# Reading a Nanobody Interface on an L7Ae-Family Ribosomal Protein

The target is an L7Ae/L30e/S12e/Gadd45 family ribosomal protein from Sporomusaceae, possibly one domain of it.

Target sequence: MSLQEQRVISLLGLAQRAGRLISGEVAVRKAMQQKKVELLLIAADASANTRKSYQDAAAYYGVTYILFSSKLEMGEGIGKAHRAAVALTDKGFAARVQELVRQSEMNMGVD

Starting nanobody, numbered straight along the chain shown: EVQLVESGGGLVEAGGSLRLSCVASGLRFSTYSMAWFRQVPGQEREFVSHIGADGDRKYYADSVKGRFTISRDNAKNAMYLQMNELKPDDTAVYYCAATRLQPPGYLTEEQAFFWGQGTQVTVSS

Here is the predicted structure of the unmutated complex.
Amino acid sequence: MSLQEQRVISLLGLAQRAGRLISGEVAVRKAMQQKKVELLLIAADASANTRKSYQDAAAYYGVTYILFSSKLEMGEGIGKAHRAAVALTDKGFAARVQELVRQSEMNMGVD
Amino acid sequence: EVQLVESGGGLVEAGGSLRLSCVASGLRFSTYSMAWFRQVPGQEREFVSHIGADGDRKYYADSVKGRFTISRDNAKNAMYLQMNELKPDDTAVYYCAATRLQPPGYLTEEQAFFWGQGTQVTVSS
């Protein structure tokens, strides 16, 4: 896991402790329906069917998503079992995650 | 180093067609949404089209819907824009953009992580 991925995972942990992160399939889908989700993170190693299901829901409800990390890393980062998806409900946390991902991608190949 | 390189621009008569290509290197292409923007000098960049990482979700600006088709080939790290029924108003520099974000519609300039250098499209009347 890269340093930038670790920073994002740590932010997810902070968001969870602050009550600004929702996990679990039913809760995440309900939050999207209620327009509460600012950013959806879908585990990159989730099954094709699971990824498509979340992607379709995100597109339908107008939610920006990112394929990120793994079920294991996201779940452990928030103190839970494996999680195929987690939803950030706070604009601040969502913006910080997006910026860390951008910085990580811009730093690739530098040495 | 991440690079996005556009090609396929040129001069074409109104009603004609062009196919733009964008080849990406230095990134894990299959995890990126890809987009086309265009810009007339002195104006802000305008969203044209966006294709999600999975290639299934495609979005078009109203001004190009029905005339332009976006596609991607993840094996070649490439994205394409087939432009048919070209009009003088389509004249612009066309830019390829890439992002890890998967927005549910238009991509904003702010959401783009990487940009290409642009390719000129000129449509003569």
């Amino acid at each position: 896991m890269s340093l930038q991925e670790q920073r994002v995972i740590s932010l997810l942990g902070l968001a969870q402790r602050a009550g600004r992160l929702i996990s679990g399939e039913v809760a995440v889908r309900k939050a999207m329906q209620q327009k509460k989700v600012e950013l959806l993170l879908i585990a990159a190693d989730a099954s094709a069917n699971t990824r498509k299901s979340y992607q379709d829901a995100a597109a339908y409800y107008g939610v920006t998503y990112i394929l990120f990390s793994s079920k294991l890393e996201m779940g452990e980062g928030i103190g839970k079992a494996h999680r195929a998806a987690v939803a950030l409900t706070d604009k601040g946390f969502a913006a910080r995650v997006q910026e860390l991902v951008r910085q990580s991608e811009m730093n690739m190949g530098v040495d | 180093e991440v690079q996005l390189v556009e090609s396929g621009g040129g001069l074409v008569e109104a009603g004609g067609s062009l196919r733009l290509s964008c080849v990406a290197s230095g990134l894990r292409f299959s995890t990126y949404s890809m987009a086309w923007f265009r810009q007339v000098p002195g104006q802000e960049r305008e969203f044209v089209s966006h294709i999600g990482a999975d290639g299934d979700r495609k979005y078009y600006a109203d001004s190009v819907k029905g005339r332009f088709t976006i596609s991607r080939d993840n094996a070649k790290n490439a994205m394409y824009l087939q432009m048919n029924e070209l009009k003088p108003d389509d004249t612009a520099v066309y830019y390829c953009a890439a992002t890890r974000l998967q927005p549910p519609g238009y991509l904003t300039e702010e959401q783009a992580f990487f940009w290409g250098q642009g390719t000129q499209v000129t449509v003569s009347s």

Nothing here comes from a laboratory: the structures are computed, and each effect is judged by how well a structure prediction model rates the interface.

## Tyr59 and the CDR3 loop

What happens when Tyr59, in CDR2 of the starting nanobody, our first template, undergoes the mutation Tyr59 to Arg?

Predicted affinity decreases, so the template stays as it is. Tyr59 only brushes the target's Ala59, on a helix, and Arg59 settles on nothing, although the nanobody's Pro104 gains contact with the target's Thr64. A likely reason is that a charged side chain gains little beside a small nonpolar alanine.

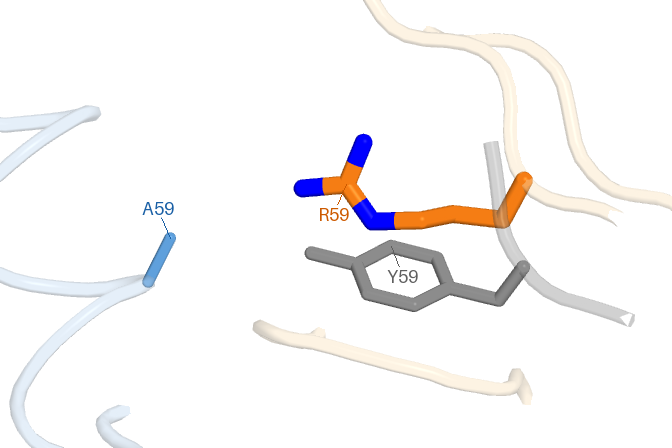
Tyr59 to Arg in close-up, with the old side chain gray, the new one orange and the target's Ala59 blue. The close-ups each come from a single predicted structure, whose polar contacts are dashed; the text follows the consensus of the predictions, so the two can differ.

What does a larger side chain do near the end of CDR3, in the mutation Ala112 to Leu?

This variant is also predicted to bind less well, and the template is kept. The backbone of residue 112 hydrogen-bonds to the target's Arg102 before and after, so that contact cannot explain the drop. Elsewhere, the nanobody's Arg100 no longer rests against the target's Ile66. Leucine's extra bulk may be hard to accommodate, but the contacts don't settle it.

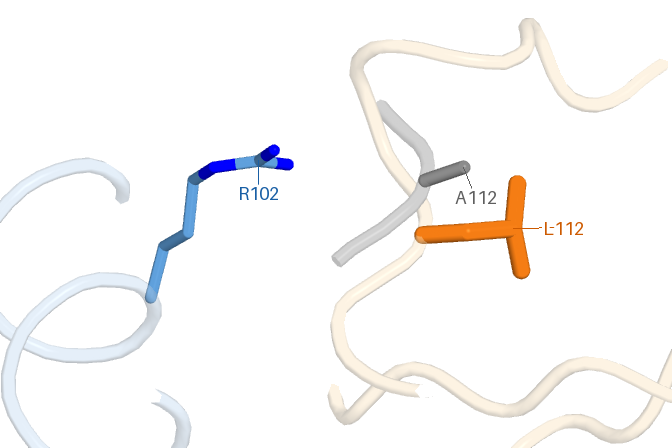
Ala112 to Leu in close-up, with the target's Arg102.

Proline 104 sits in the middle of CDR3. What follows from Pro104 to Asp?

Predicted affinity falls sharply, and the mutation is dropped. Pro104 lies against the target's Gly62 and Val63, in a loop, whereas Asp104 cannot be placed with any confidence. The probable reason is polarity: a negatively charged side chain is a poor substitute for a nonpolar one beside valine.

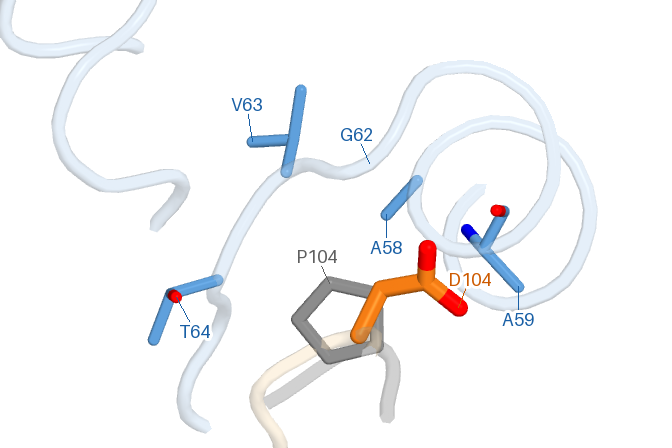
Pro104 to Asp in close-up, with the target's Ala58, Ala59, Gly62, Val63 and Thr64.

## CDR1 and CDR2 facing the target's strand

In CDR1, what is the effect of Thr31 to Leu?

Predicted affinity increases, and Leu31 becomes part of the template. Thr31 has no lasting contact with the target, while Leu31 lightly touches Leu67, on a strand. Swapping a polar side chain for a nonpolar one plausibly suits a leucine neighbor. Arg100 loses its contact with the target's Ile66 here too, as it does with Leu112, so that loss alone does not decide an outcome.

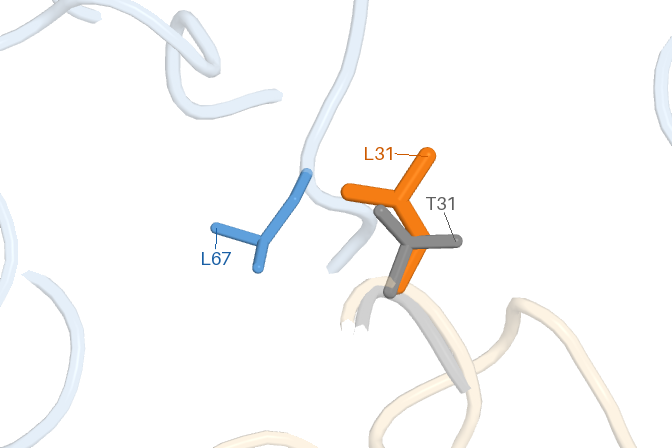
Thr31 to Leu in close-up, with the target's Leu67.

Now two mutations arrive together, Arg57 to Gly in CDR2 and Leu101 to Thr in CDR3. Where does the prediction go?

It goes down, and neither mutation is kept. Arg57 forms a salt bridge with the target's Asp56, and Gly57, having no side chain, cannot. Leu101 rests on the target's Ile66 and Gln98, but Thr101 makes only light contacts there and with Thr64 and Tyr65. A new salt bridge between the nanobody's Asp54 and the target's Arg51 evidently doesn't make up the difference. How much each mutation costs is unknown.

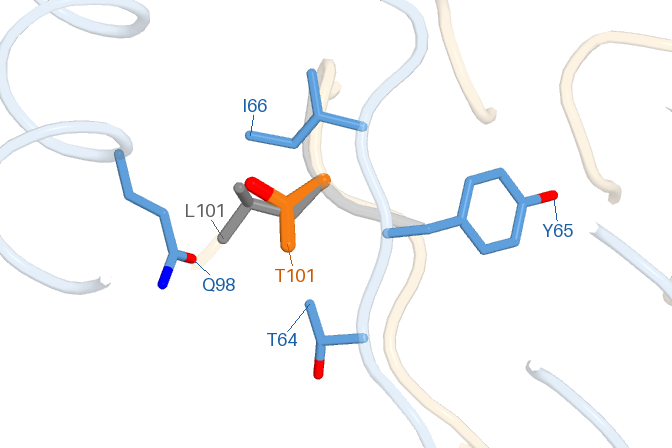
Leu101 to Thr in close-up, with the target's Thr64, Tyr65, Ile66 and Gln98.

Another pair: Gly52 to Leu in CDR2, with Glu110 to Ser in CDR3. Does the interface gain or lose?

Predicted affinity increases, and both mutations enter the template. Gly52 reaches nothing, while Leu52 lies against the target's Tyr65. Residue 110 keeps its backbone hydrogen bond to the target's Arg102 whether it is Glu or Ser. Pro103 also gains contact with the target's Thr64. The new nonpolar contact at position 52 is a reasonable explanation, but this variant cannot separate the two mutations.

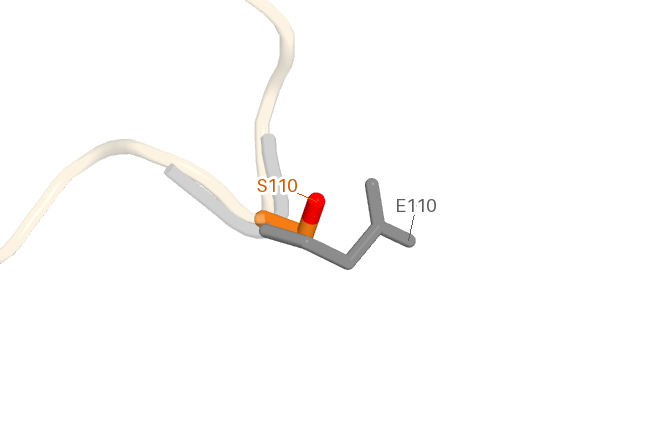
Glu110 to Ser in close-up, with no target residue near enough to be drawn.

How does the template respond to Gly26 to Arg in CDR1 combined with Pro103 to His in CDR3?

Predicted affinity hardly moves, and the template is unchanged. Arg26 loses the light touch that Gly26 has on the target's Met108. His103 trades Pro103's contact with the target's Thr64 for a hydrogen bond to the same residue, and the nanobody's Glu1 gains a backbone pairing with the target's Gly109. These small gains and losses may simply balance.

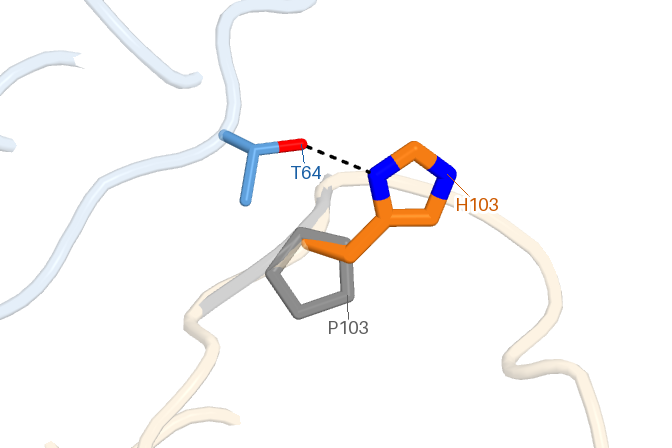
Pro103 to His in close-up, with the target's Thr64.

Two CDR2 positions seen before return: what do Leu52 to Pro and Tyr59 to Leu do together?

Predicted affinity decreases, and the template keeps Leu52 and Tyr59. Pro52 gives up the contact with the target's Tyr65, and Leu59 loses the light touch on the target's Ala59. Proline's smaller, more rigid side chain may not reach the tyrosine, though the two effects remain tangled. Position 59 has now fared poorly both as Arg and, in company, as Leu.

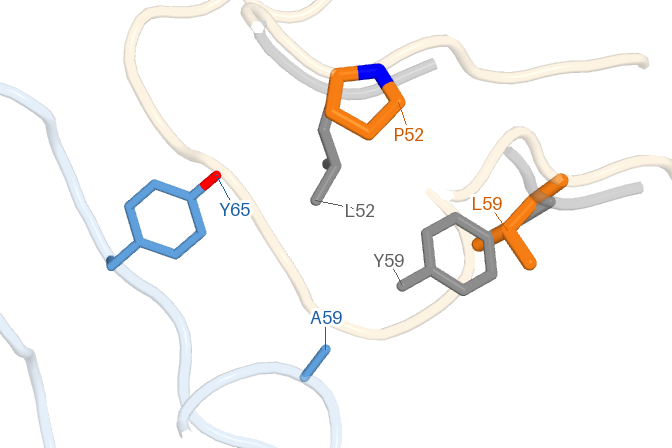
Leu52 to Pro and Tyr59 to Leu in close-up, with the target's Ala59 and Tyr65.

## CDR1 around Leu67 and Glu105

Can a close relative of leucine serve in CDR1? The variant pairs Leu31 to Ile with Ser110 to Tyr in CDR3.

Predicted affinity decreases, and neither mutation is adopted. Yet both positions keep their contacts: Ile31 still lies against the target's Leu67, and the backbone of Tyr110 still bonds to the target's Arg102. The visible losses are elsewhere, in Arg28's salt bridge with the target's Glu5 and Leu101's contact with the target's Ile66. Why these mutations would cause them is unclear.

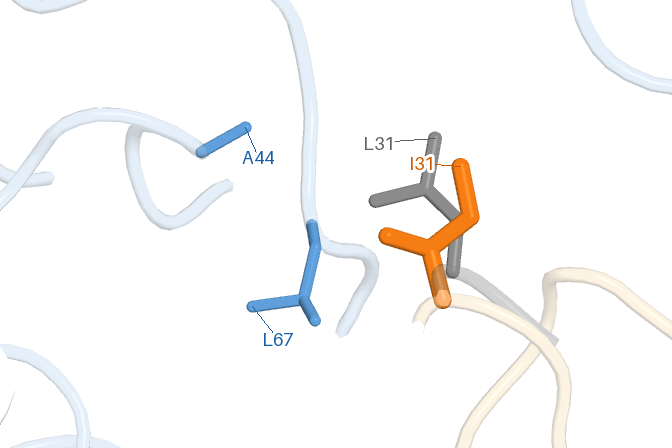
Leu31 to Ile in close-up, with the target's Ala44 and Leu67.

What if CDR1 loses an aromatic residue, through Tyr32 to Val?

Predicted affinity stays about level, and the template keeps Tyr32. The tyrosine contacts and hydrogen-bonds to the target's Glu105, on a helix, and Val32 does neither. Meanwhile Arg100 gains a salt bridge with the target's Glu5, and Arg28 gains contact with the target's Met108. Those gains may offset the loss.

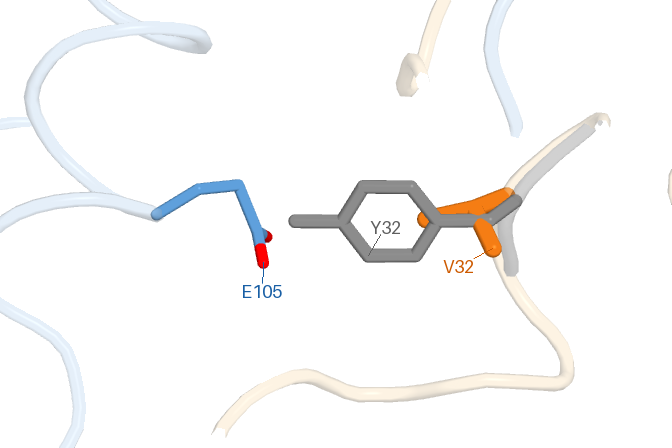
Tyr32 to Val in close-up, with the target's Glu105.

And next to them in CDR1, what does Ser30 to Val change?

Essentially nothing in predicted affinity, so the template stands. Serine and valine alike only graze the target's Leu67, which fits a position that contributes little.

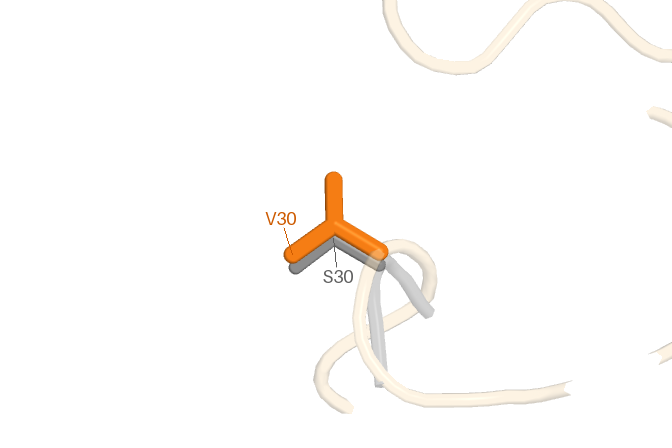
Ser30 to Val in close-up, with no target residue near enough to be drawn.

## The heart of CDR3 and its neighbors

Arginine and histidine are both basic. Is Arg100 to His, in CDR3, a mild exchange?

The prediction says no: affinity falls by a large margin, and Arg100 stays. Its side chain hydrogen-bonds to the backbone of the target's Leu67, forms a salt bridge with the target's Glu105 and touches Val101. His100 keeps only the contact with Val101. Histidine is shorter and often uncharged, which probably makes it a weak partner for a glutamate. Arg28's salt bridges with the target's Glu5 and Glu105 disappear as well.

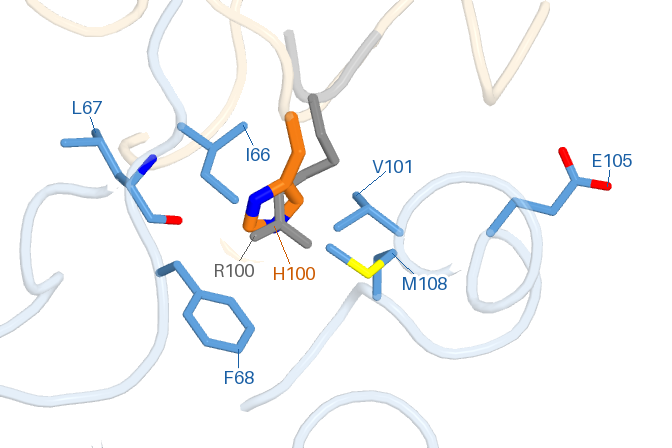
Arg100 to His in close-up, with the target's Ile66, Leu67, Phe68, Val101, Glu105 and Met108.

What comes of Asp56 to Glu in CDR2 together with Gln102 to Glu in CDR3?

Predicted affinity drops steeply, and both mutations are discarded. The local contacts don't foretell this: Glu56 gains a salt bridge with the target's Lys52, and Glu102 keeps both its backbone pairing with the target's Tyr65 and its contact with that residue. The losses are in CDR1 and at Leu101: Arg28's bridge to the target's Glu5, Leu31's contact with Leu67 and Leu101's with Ile66. The cause remains open.

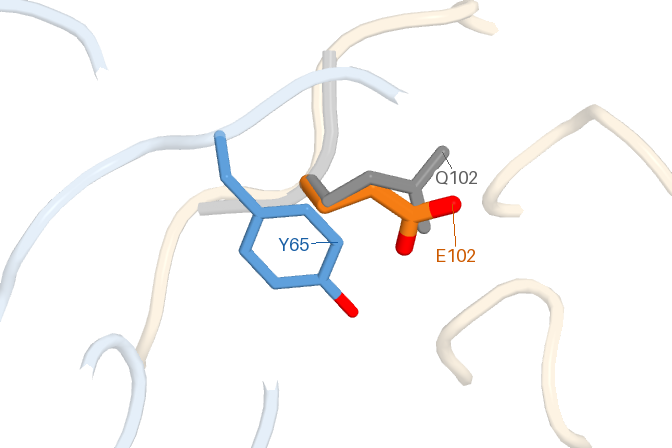
Gln102 to Glu in close-up, with the target's Tyr65.

Next come two CDR3 mutations, Leu101 to Arg and Phe113 to Ala. What is their joint effect?

A large decrease in predicted affinity, so the template keeps both original residues. Arg101 hydrogen-bonds to the target's Gln98 but sits near the target's Arg102, a like charge. Ala113 touches only the target's Glu105, where Phe113 also reaches Val101 and Arg102. Salt bridges from Arg28 and Arg100 to Glu105 are lost too. Repulsion and lost nonpolar surface are both plausible causes, and this variant can't divide them.

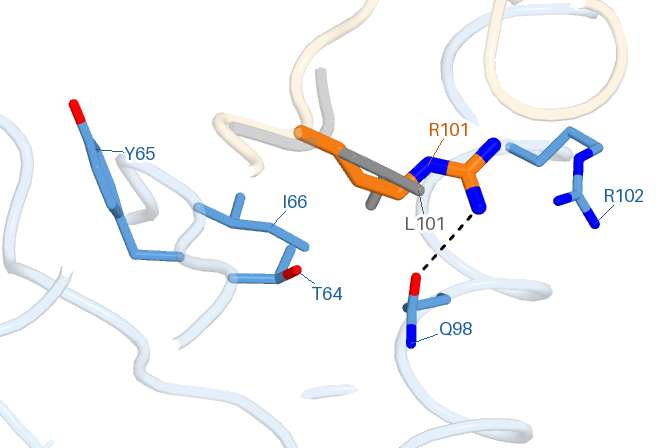
Leu101 to Arg in close-up, with the target's Thr64, Tyr65, Ile66, Gln98 and Arg102.

Leu101 to Arg appears again, now with Ser30 to Glu in CDR1. Does the new partner change the result?

Predicted affinity again falls heavily, and the template is untouched. Arg101 bonds to the target's Gln98 but gives up Leu101's contact with Ile66, while Glu30 merely brushes the target's Arg51 and Leu67. Arg28's salt bridges with Glu5 and Glu105 vanish, as does Tyr32's hydrogen bond to Glu105. Two poor results with Arg101 make it a suspect, since a charged side chain suits isoleucine badly, but it has never been tested alone.

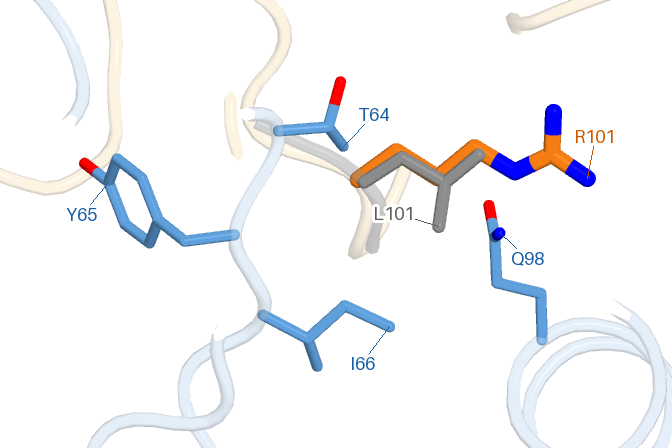
Leu101 to Arg in close-up, with the target's Thr64, Tyr65, Ile66 and Gln98.

## CDR2 position 52 and the later part of CDR3

Position 52 now holds leucine. What does a large aromatic side chain do there, in Leu52 to Trp?

Predicted affinity increases, and Trp52 joins the template. Leu52 touches only the target's Tyr65, whereas Trp52 covers Gln55, Ala59 and Tyr65. The nanobody's Asp54 also gains a hydrogen bond to the target's Gln55. Tryptophan's greater size and aromatic surface likely account for the gain, and here the mutation stands alone.

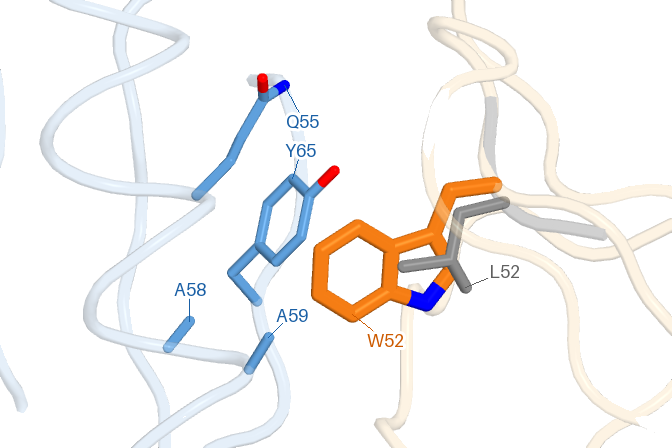
Leu52 to Trp in close-up, with the target's Gln55, Ala58, Ala59 and Tyr65.

What if the aromatic Phe113 in CDR3 becomes acidic, through Phe113 to Asp?

Predicted affinity is nearly unchanged, and the template keeps Phe113. Asp113 loses the contacts with the target's Val101 and Glu105 but forms a salt bridge with Arg102. Backbone hydrogen bonds from Ser110 and Ala112 to that same arginine are lost. Opposite charges probably repay much of what the ring gives up.

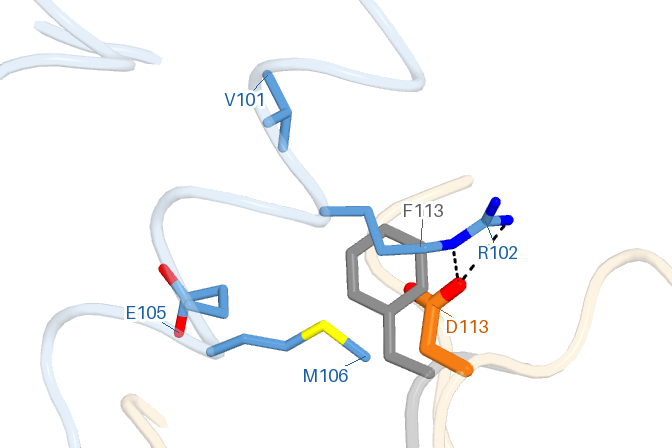
Phe113 to Asp in close-up, with the target's Val101, Arg102, Glu105 and Met106.

Finally, what do Gln102 to Arg and Phe114 to Ile do together in CDR3?

Predicted affinity plunges, and neither is carried forward. Gln102 pairs by backbone with the target's Tyr65, and Phe114 lies against Glu105 and Met106. In the variant, neither new residue has a position the model trusts. The prediction thus loses a clear picture of this stretch, without showing which mutation is responsible.

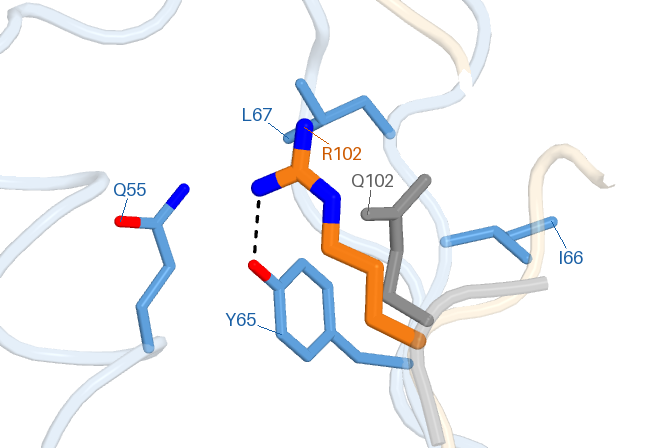
Gln102 to Arg in close-up, with the target's Gln55, Tyr65, Ile66 and Leu67.

The best design therefore carries Thr31 to Leu, Gly52 to Trp and Glu110 to Ser, and its predicted affinity is far higher than that of the starting nanobody.

Final nanobody: EVQLVESGGGLVEAGGSLRLSCVASGLRFSLYSMAWFRQVPGQEREFVSHIWADGDRKYYADSVKGRFTISRDNAKNAMYLQMNELKPDDTAVYYCAATRLQPPGYLTESQAFFWGQGTQVTVSS

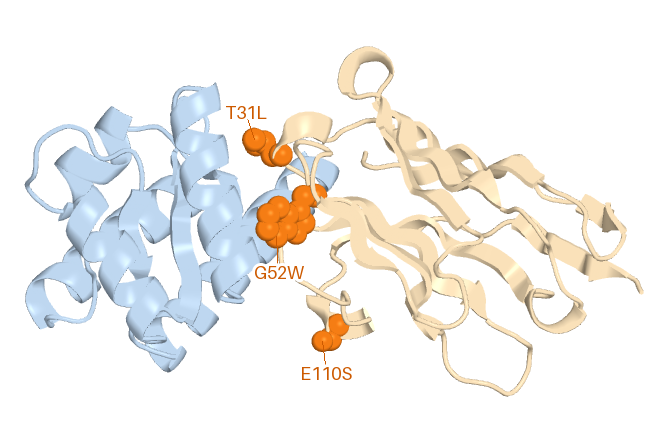
The whole final complex, with the target pale blue, the nanobody pale orange and the side chains that differ from the start shown as orange spheres.

## What this target wants from a binder

The predictions favor a long, positively charged side chain at position 100, where arginine meets the target's Glu105 and the backbone of Leu67. They favor a broad aromatic at 52, over Gln55, Ala59 and Tyr65, and leucine at 31, near Leu67. Proline suits 104, beside Gly62 and Val63, where aspartate does badly.

Tyrosine at 59 and a small residue at 112 are also worth keeping. At 101, leucine looks preferable to threonine or arginine, and at 102, glutamine to glutamate or arginine, though every test at these two positions came with a second mutation. The same doubt covers Arg57, Phe114 and the serine at 110.

Some positions are more forgiving. Valine is tolerated at 30 and 32, and aspartate at 113, where it can pair with the target's Arg102. The broader lesson is to match nonpolar surface with nonpolar side chains and charge with opposite charge, and to remember that a preserved contact does not guarantee a preserved prediction.